Redesigning an antibody against a YolD-like protein

The target is a bacterial YolD-like family protein: MERPVLSEEQFAEFEFVISSAVSEDMPLFFELYDDGFIREVSGRVVYVDHLRKEFRVKDNRGDTNFVKFADILNVKNAPSG

The starting antibody Fv, with its heavy and light chains each numbered sequentially, is: VH: QVQLQESGPGLVAPSQSLSITCTVSGFSLTSYIVNWVRQPPGKGLEWLGMIWDDGSTDYNSALKSRLSISKDNSKSQVFLKMNSLHTDDTARYYCARLLLIFFRYWGQGTTVTVSS VL: DIVLTQSPASLSASVGETVTITCRASGNIDNILAWYQQKQGKSPQLLVYYAKFVLDGVPSRFSGSGSGTQYSLKINSLQPDDFGSYYCQHEYGNTITFGGGTKLEIK

Folding the sequences together gives this model.
Amino acid sequence: MERPVLSEEQFAEFEFVISSAVSEDMPLFFELYDDGFIREVSGRVVYVDHLRKEFRVKDNRGDTNFVKFADILNVKNAPSG
Amino acid sequence: QVQLQESGPGLVAPSQSLSITCTVSGFSLTSYIVNWVRQPPGKGLEWLGMIWDDGSTDYNSALKSRLSISKDNSKSQVFLKMNSLHTDDTARYYCARLLLIFFRYWGQGTTVTVSS
Amino acid sequence: DIVLTQSPASLSASVGETVTITCRASGNIDNILAWYQQKQGKSPQLLVYYAKFVLDGVPSRFSGSGSGTQYSLKINSLQPDDFGSYYCQHEYGNTITFGGGTKLEIK
């Protein structure tokens, strides 16, 4: 698939979802563009790097995933448990 | 539940070194970033530095030459060391856990007085 | 290097009044700003993040606003429990900066 172009409204929605989940220390589910495919990452956002434009996300195995702002296709609250 | 607790020497002489320990619980130091913040009596908050989940550090540039932050992940402890103390270093010292780039969780703080 | 300037440095107000505390940045900070409350003898507590999002558990009488270089914390219908010091905070280049603080005294 080609890289989708997201609207400003979609980015604003992502910002709200991320901010809410982080404020409650809740995990998130990301769908990411990865070289023509969709890659999935689930975890807690532990830091945002505004210079590199990426989130540092810890998954349930404790591994670090770097999620670039530009690669986010969708984000939502991850199901609990 | 997330908790942080500082333990320090209380009173330290000028020119000596300060060592403070932050003991954490409810989260792993391999997953989160811990910061140090101080507050002189009657004054505002001053950020000192942070230690990342991977062990790398960043420091307040004005204090960098005198600061060292380290940790022991297995003991859930973060350490602050400050060399060449003067009376201006008298403050309440906090450790705090970063949430994105903001401090949601703080320790109670420990007071350090630098005096002869 | 971003400098945060809070005003006023101190403020006295009565219970029931509405107060506004300001934080001015030396350059555009794109809403990357938090507000903290510190009651005397206690640790700071996060109230507002990203300029306008209120942390769960914070009373609804607290709100944040602003953009660019000018930001405000508003407390409606001031309560006795609201006295203390308030700080704004920004992050840039892995560096954390606090404003100088505003002391709120309730008459």
């Amino acid at each position: 698939m080609e890289r989708p172009v997201l609207s400003e409204e979609q980015f604003a929605e992502f910002e709200f979802v991320i901010s809410s989940a982080v404020s409650e220390d809740m995990p998130l589910f990301f769908e990411l563009y990865d070289d023509g495919f969709i890659r999935e990452v689930s975890g807690r956002v532990v830091y945002v790097d505004h210079l590199r434009k990426e989130f540092r996300v810890k998954d349930n195995r404790g591994d670090t995933n770097f999620v670039k702002f530009a690669d986010i296709l969708n984000v939502k609250n991850a199901p609990s448990g | 539940q997330v908790q942080l607790q500082e333990s320090g020497p209380g009173l330290v002489a000028p020119s000596q070194s300060l060592s403070i320990t932050c003991t954490v619980s409810g989260f792993s130091l391999t997953s989160y970033i811990v910061n140090w913040v101080r507050q002189p009596p009657g004054k505002g908050l001053e950020w000192l530095g942070m230690i990342w989940d991977d062990g790398s550090t960043d420091y307040n540039s004005a204090l960098k030459s005198r600061l060292s932050i380290s940790k022991d992940n297995s003991k859930s402890q973060v350490f602050l060391k400050m060399n060449s103390l003067h009376t201006d270093d008298t403050a309440r010292y906090y450790c705090a856990r970063l949430l994105l780039i903001f401090f949601r969780y703080w320790g109670q703080g420990t007071t350090v007085t630098v005096s002869s | 290097d971003i400098v945060l300037t809070q005003s006023p440095a101190s403020l006295s107000a009565s219970v029931g009044e509405t107060v506004t505390i300001t934080c001015r940045a030396s350059g555009n900070i794109d809403n990357i700003l938090a507000w903290y409350q510190q009651k005397q003898g206690k640790s700071p507590q996060l109230l507002v993040y990203y300029a306008k999002f209120v942390l769960d558990g914070v009373p609804s009488r607290f709100s944040g606003s602003g953009s660019g270089t000018q930001y405000s914390l508003k407390i409606n219908s001031l309560q006795p429990d609201d006295f203390g010091s308030y700080y704004c905070q920004h992050e840039y280049g892995n560096t954390i900066t606090f404003g100088g603080g505003t002391k709120l005294e309730i008459k």

Nothing here rests on a binding experiment, as every structure and outcome is a computed prediction.

What happens when heavy Arg104 goes to His, light Tyr49 to Leu and light Glu91 to Leu? The candidate comes out behind in the prediction, so the starting design remains the reference, the best so far on which each candidate is built. Originally, heavy Arg104 hydrogen-bonds to the backbone of target Ser23, light Tyr49 to target Ser19 and Ser23, and light Glu91 to target Tyr47. Leucine side chains cannot make such bonds, a plausible cost, though the candidate cannot be placed reliably on the target.

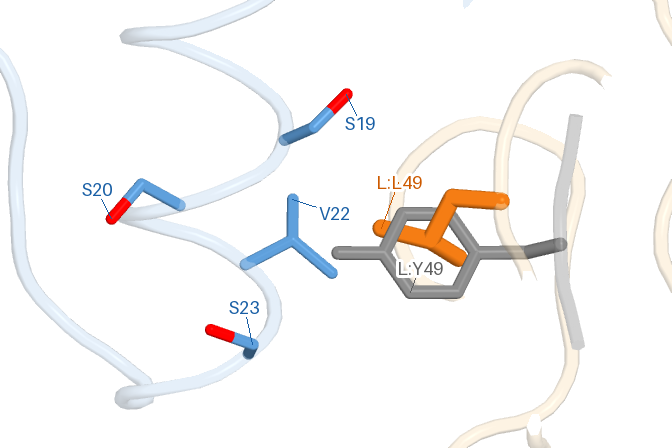
Light Tyr49 to Leu, with the old side chain gray, the new one orange, and target Ser19, Ser20, Val22 and Ser23 blue. Throughout, dashed lines are the polar contacts of just the one model drawn; the description keeps to bonds found in a majority of the models.

How do heavy Ile33 to Val and light Gly93 to Ala fare? They are predicted to impair binding severely. In the reference, heavy Ile33 rests against target Tyr47, and light Gly93 grazes target Leu51. The shorter valine may support the tyrosine less well, but with no dependable model of the complex, neither replacement can be singled out.

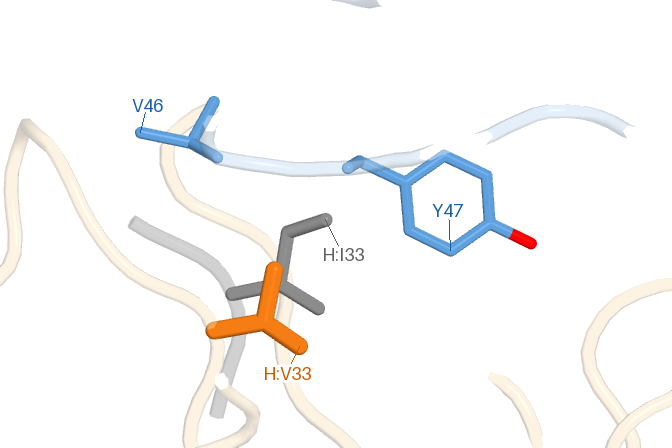
Heavy Ile33 to Val beside target Val46 and Tyr47.

What about heavy Tyr32 to Phe with heavy Ile101 to Phe? The modelled interface deteriorates, and its geometry becomes uncertain. Heavy Tyr32 ordinarily lies against target Val46, and heavy Ile101 against target Tyr47 and Val48. The lost hydroxyl could matter at the first position, as could crowding by a rigid ring at the second.

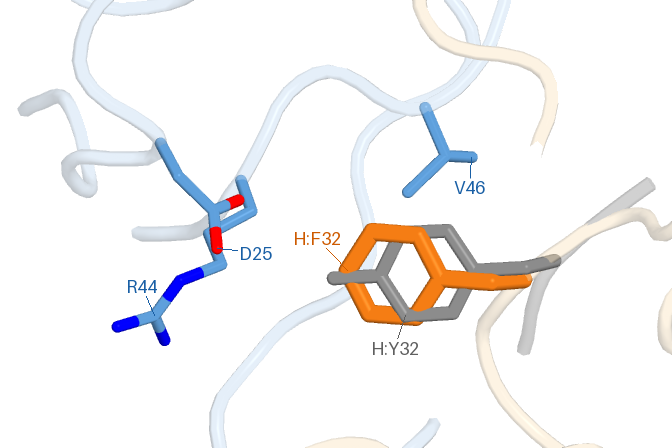
Heavy Tyr32 to Phe near target Asp25, Arg44 and Val46.

Where do heavy Asp53 to His and heavy Leu98 to Met lead? This candidate falls far behind in the prediction, without a trustworthy placement. Heavy Asp53 forms salt bridges with target Arg56 and Lys58 in the reference, while heavy Leu98 touches target Tyr47. Histidine offers those basic residues no negative charge, a likely reason, although the methionine may contribute.

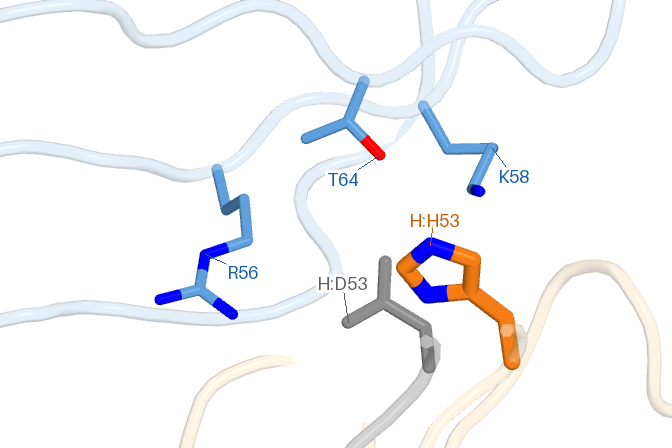
Heavy Asp53 to His beside target Arg56, Lys58 and Thr64.

What follows from heavy Ser31 to Tyr and heavy Leu100 to Ser? Predicted binding is about unchanged, and the reference stays. Heavy Tyr31 keeps the contact with target Lys58 and adds a hydrogen bond to the backbone of target Gly62. Heavy Ser100 still touches target Val22 but lacks the leucine's reach to target Val45 and Val48. Nearby, heavy Tyr32 and Leu99 gain contacts with target Asp25, so gains and losses may cancel.

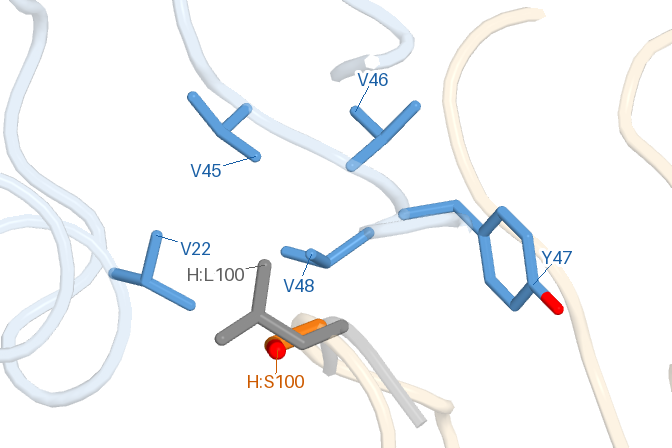
Heavy Leu100 to Ser among target Val22, Val45 and Val48.

How does the design respond to heavy Leu99 to Ile and light Gly93 to Ser? The pair is predicted to impair binding. Heavy Leu99 leans on target Val22, and isoleucine, which branches closer to the backbone, may fit there less easily. The new arrangement is too uncertain to confirm this or to show what light Ser93 does near target Leu51.

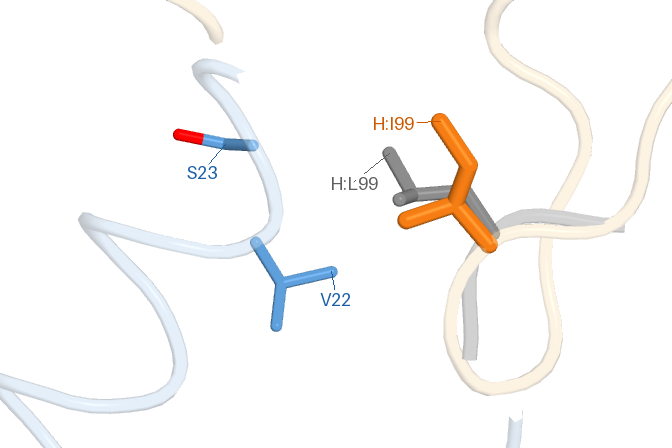
Heavy Leu99 to Ile beside target Val22 and Ser23.

What if light Leu55 goes to Met and light Gly93 to Asp? The candidate comes out roughly level in the prediction and is not kept. Methionine touches target Ser23 as leucine does, and the aspartate settles against target Leu51, which glycine only brushes. Hydrogen bonds also appear from heavy Tyr105 to target Asp25 and from the light Asp56 backbone to target Ser23. Extra contacts evidently do not guarantee a better prediction.

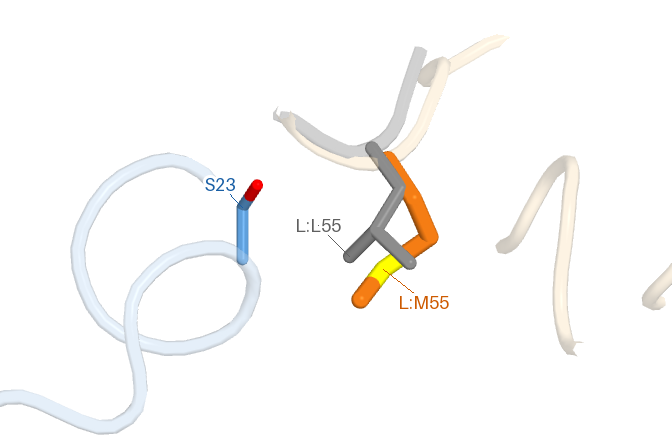
Light Leu55 to Met beside target Ser23.

What comes of heavy Ser31 to Asp with light Asn94 to His? The modelled interface improves, and both replacements enter the new reference. Where light Asn94 hydrogen-bonds to target Tyr47, histidine lies against that ring and hydrogen-bonds to target Asp49. Heavy Asp31 touches target Lys58 less than serine does, though its charge may suit that neighbor. Heavy Tyr32 also gains a hydrogen bond to target Asp25. Either replacement could be responsible.

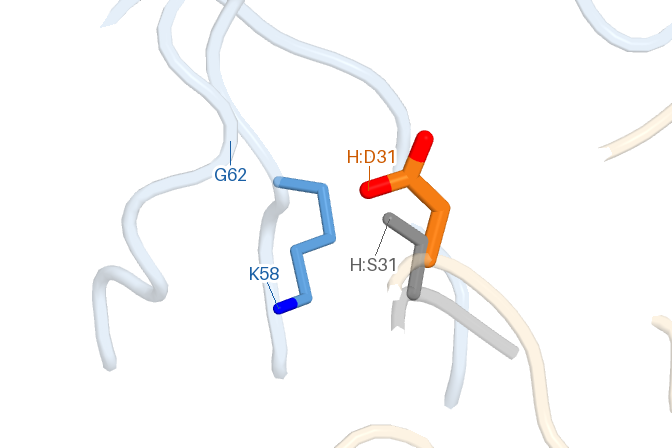
Heavy Ser31 to Asp near target Lys58 and Gly62.

How do heavy Arg97 to Asn, heavy Ile101 to Val and light Tyr50 to Phe compare? Together they come out behind in the prediction. Heavy position 97 loses its salt bridge to target Asp25, and light position 50, now without a hydroxyl, loses its hydrogen bond and close fit to target His50. Heavy Val101 preserves the contacts with target Tyr47 and Val48, making the polar losses the likelier cause.

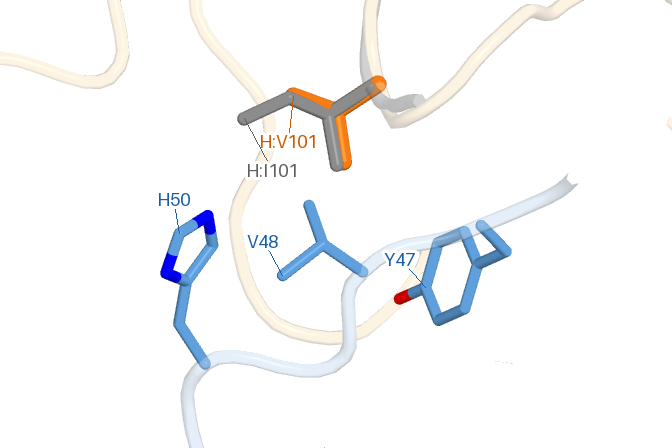
Heavy Ile101 to Val beside target Tyr47, Val48 and His50.

What happens with heavy Asp31 to Ser and light His94 to Asp? The modelled interface deteriorates sharply. Heavy Ser31 regains its contact with target Lys58, but light Asp94 keeps neither of the histidine's partners, target Tyr47 and Asp49, and light Glu91 no longer rests against that tyrosine. Since the serine merely restores the starting residue, suspicion falls on light Asp94, which target Asp49 may repel.

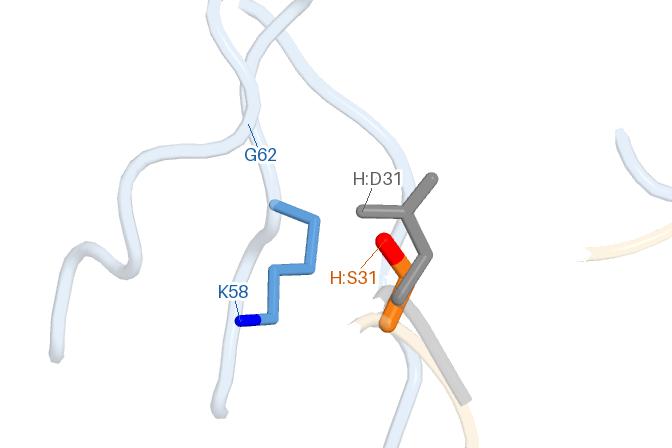
Heavy Asp31 to Ser near target Lys58 and Gly62.

What about heavy Ile101 to Val alongside light Phe53 to Arg? This pair is predicted to improve binding and is carried forward. Light Phe53 has no lasting contact in the reference, whereas arginine forms a salt bridge with target Glu15 and hydrogen-bonds to its backbone and to target Ser19. Heavy Val101 touches target His50 as well as Tyr47 and Val48. The arginine's bonds plausibly help, even as heavy Tyr32 loses its contacts, but the valine may share the credit.

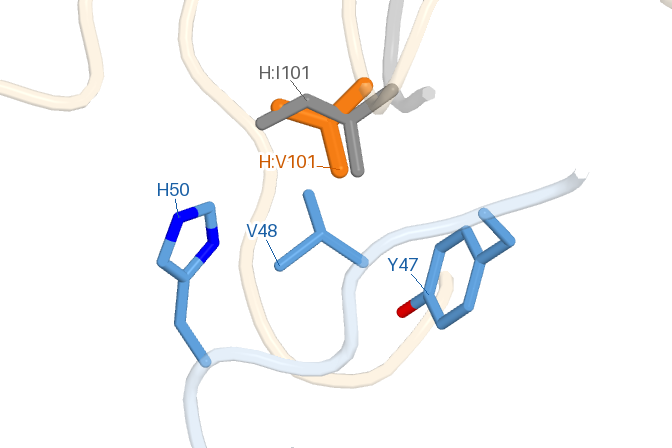
Heavy Ile101 to Val with target Tyr47, Val48 and His50.

Where do heavy Leu99 to Phe and heavy Arg104 to Leu take the design? It comes out ahead in the prediction and becomes the reference. Phenylalanine covers target Val22 and Ser23 as leucine does, but with a broader surface. Heavy Leu104 trades the arginine's hydrogen bond for a nonpolar contact with target Ser23, and heavy Leu100 now reaches target Ser19. This face of the target helix appears to welcome hydrophobic cover.

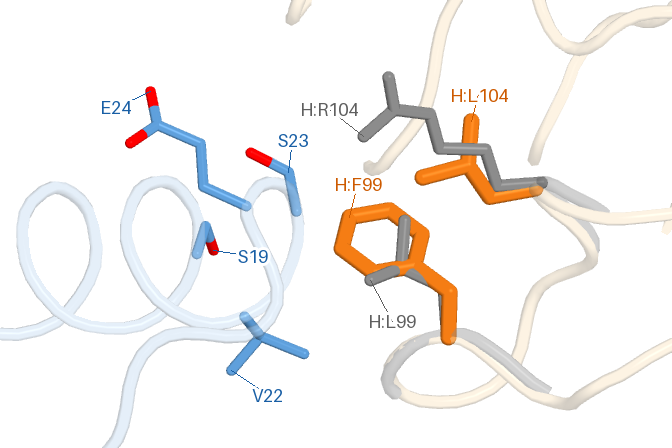
Heavy Leu99 to Phe and Arg104 to Leu near target Ser19, Val22, Ser23 and Glu24.

What is the effect of heavy Asp31 to Ser with heavy Asp53 to Gln? They are predicted to impair binding greatly. The antibody sits differently, with heavy Ser31 meeting target Ser19 and Ser23 instead of lying near target Lys58. Heavy Gln53 finds no stable partner, and the salt bridges to target Arg56 and Lys58 disappear. Because heavy Ser31 is compatible with the original placement, the missing charge at heavy position 53 is the stronger suspect.

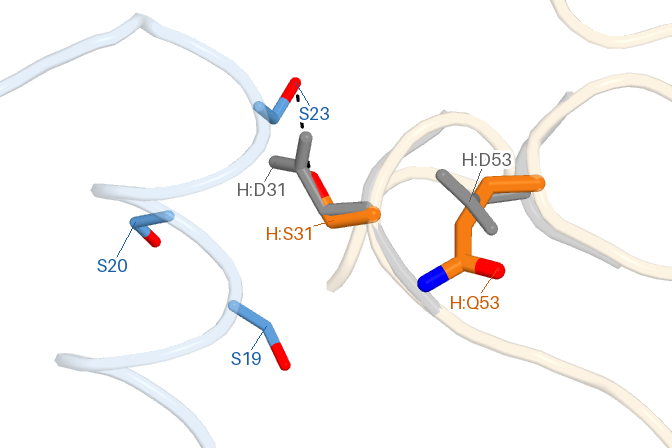
Heavy Asp53 to Gln and Asp31 to Ser, the old binder overlaid on the new placement, with target Ser19, Ser20 and Ser23.

How do heavy Asp53 to Tyr and heavy Leu104 to Phe turn out? The candidate lands far behind in the prediction, with no credible docking. Phenylalanine might crowd target Ser23, which heavy Leu104 touches. More tellingly, histidine, glutamine and tyrosine at heavy position 53 all accompany large setbacks, suggesting that target Arg56 and Lys58 need an acidic partner.

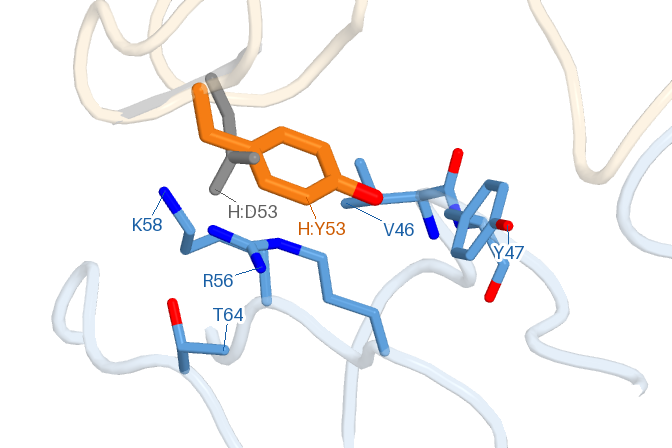
Heavy Asp53 to Tyr, overlaid on the earlier design's placement, near target Val46, Arg56 and Lys58.

What if heavy Val101 goes to Gly and light Glu91 to Asp? The modelled interface deteriorates badly. Light Asp91 retains the glutamate's hydrogen bond and contact with target Tyr47, but glycine has no side chain to lay against target Tyr47, Val48 and His50. Heavy Leu100, heavy Leu104 and light Tyr49 lose contacts too, so removing the valine may loosen the surrounding interface.

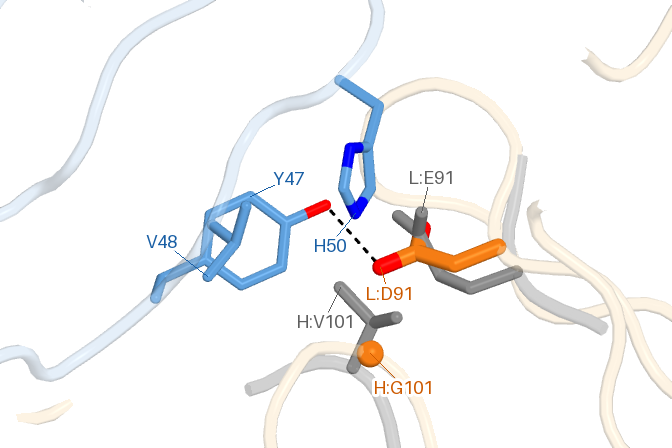
Light Glu91 to Asp and heavy Val101 to Gly beside target Tyr47, Val48 and His50.

What results from heavy Phe99 to Leu with heavy Val101 to Gly? This candidate trails far behind in the prediction, and its position on the target is unresolved. Leucine serves against target Val22 and Ser23 in an earlier reference, so the glycine probably does more harm, by leaving a gap at target Tyr47 and Val48 or making the loop too flexible.

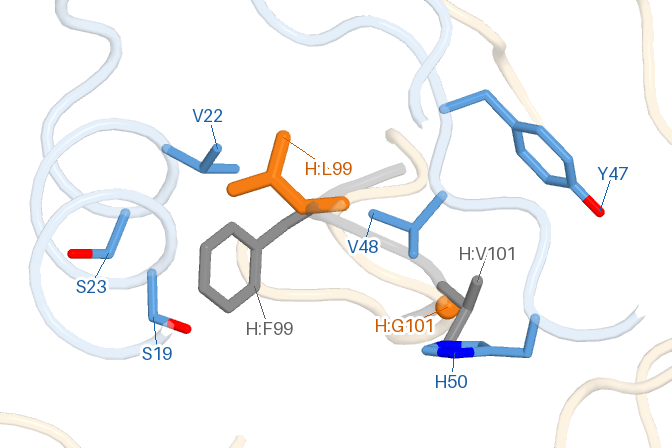
Heavy Phe99 to Leu and Val101 to Gly near target Val22, Ser23, Tyr47 and Val48.

How do heavy Phe103 to Leu, light Asp56 to Gly and light Gly93 to Asp fare? They are predicted to improve binding, and all are kept. Light Gly56 removes a negative charge close to target Glu24, while light Asp93 makes fuller contact with target Leu51. Heavy position 103 has no regular contact before or after, and heavy Leu98 and Leu104 lose theirs. Relief of repulsion is a reasonable reading, since light Asp93 also appears in a level candidate, but no replacement is tested alone.

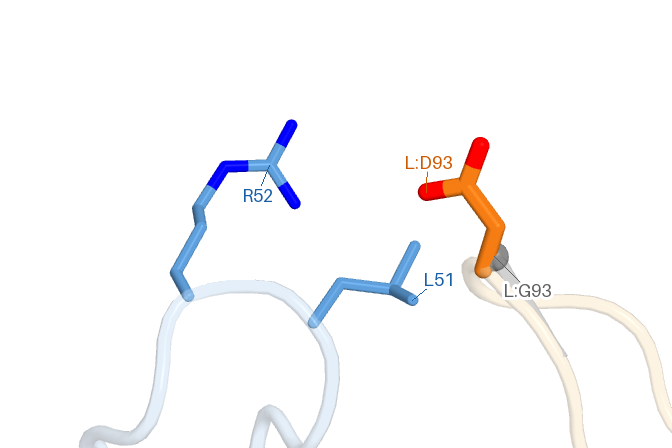
Light Gly93 to Asp beside target Leu51 and Arg52.

That candidate is the best overall, far ahead of the start in the prediction. It carries heavy Asp31, Phe99, Val101, Leu103 and Leu104, with light Arg53, Gly56, Asp93 and His94: VH: QVQLQESGPGLVAPSQSLSITCTVSGFSLTDYIVNWVRQPPGKGLEWLGMIWDDGSTDYNSALKSRLSISKDNSKSQVFLKMNSLHTDDTARYYCARLFLVFLLYWGQGTTVTVSS VL: DIVLTQSPASLSASVGETVTITCRASGNIDNILAWYQQKQGKSPQLLVYYAKRVLGGVPSRFSGSGSGTQYSLKINSLQPDDFGSYYCQHEYDHTITFGGGTKLEIK

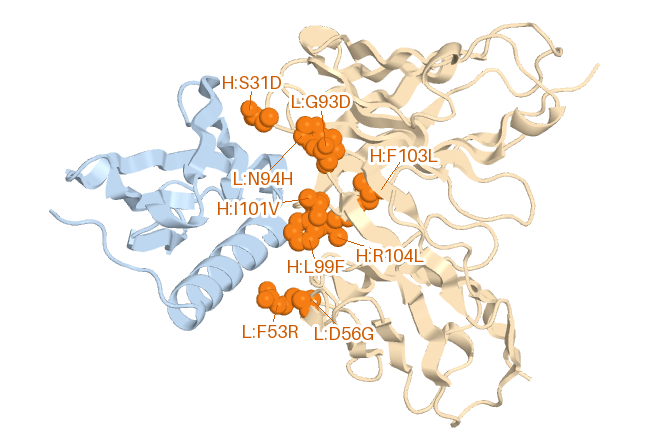
The final complex, target pale blue and binder pale orange, with side chains that differ from the start as orange spheres.

Against this target, the predictions favor a hydrophobic center bordered by matched charges. In the heavy chain's third hypervariable loop, Phe99, Leu100 and Val101 cover the target helix around Val22 and the target strand around Val48. Target Tyr47 is surrounded by heavy Ile33, Trp52 and Val101 and light His94, with a hydrogen bond from light Glu91. Light Tyr50 offers a ring and a hydroxyl to target His50. Around these, the favored charges are an acid at heavy position 53 for target Arg56 and Lys58, arginine at heavy position 97 for target Asp25, and arginine at light position 53 for target Glu15.

The predictions argue against losing the acid at heavy position 53, shrinking heavy position 101 to glycine, or placing acids at light positions 94 and 56, near target Asp49 and Glu24 respectively. Because the replacements come in groups, each of these preferences remains an inference.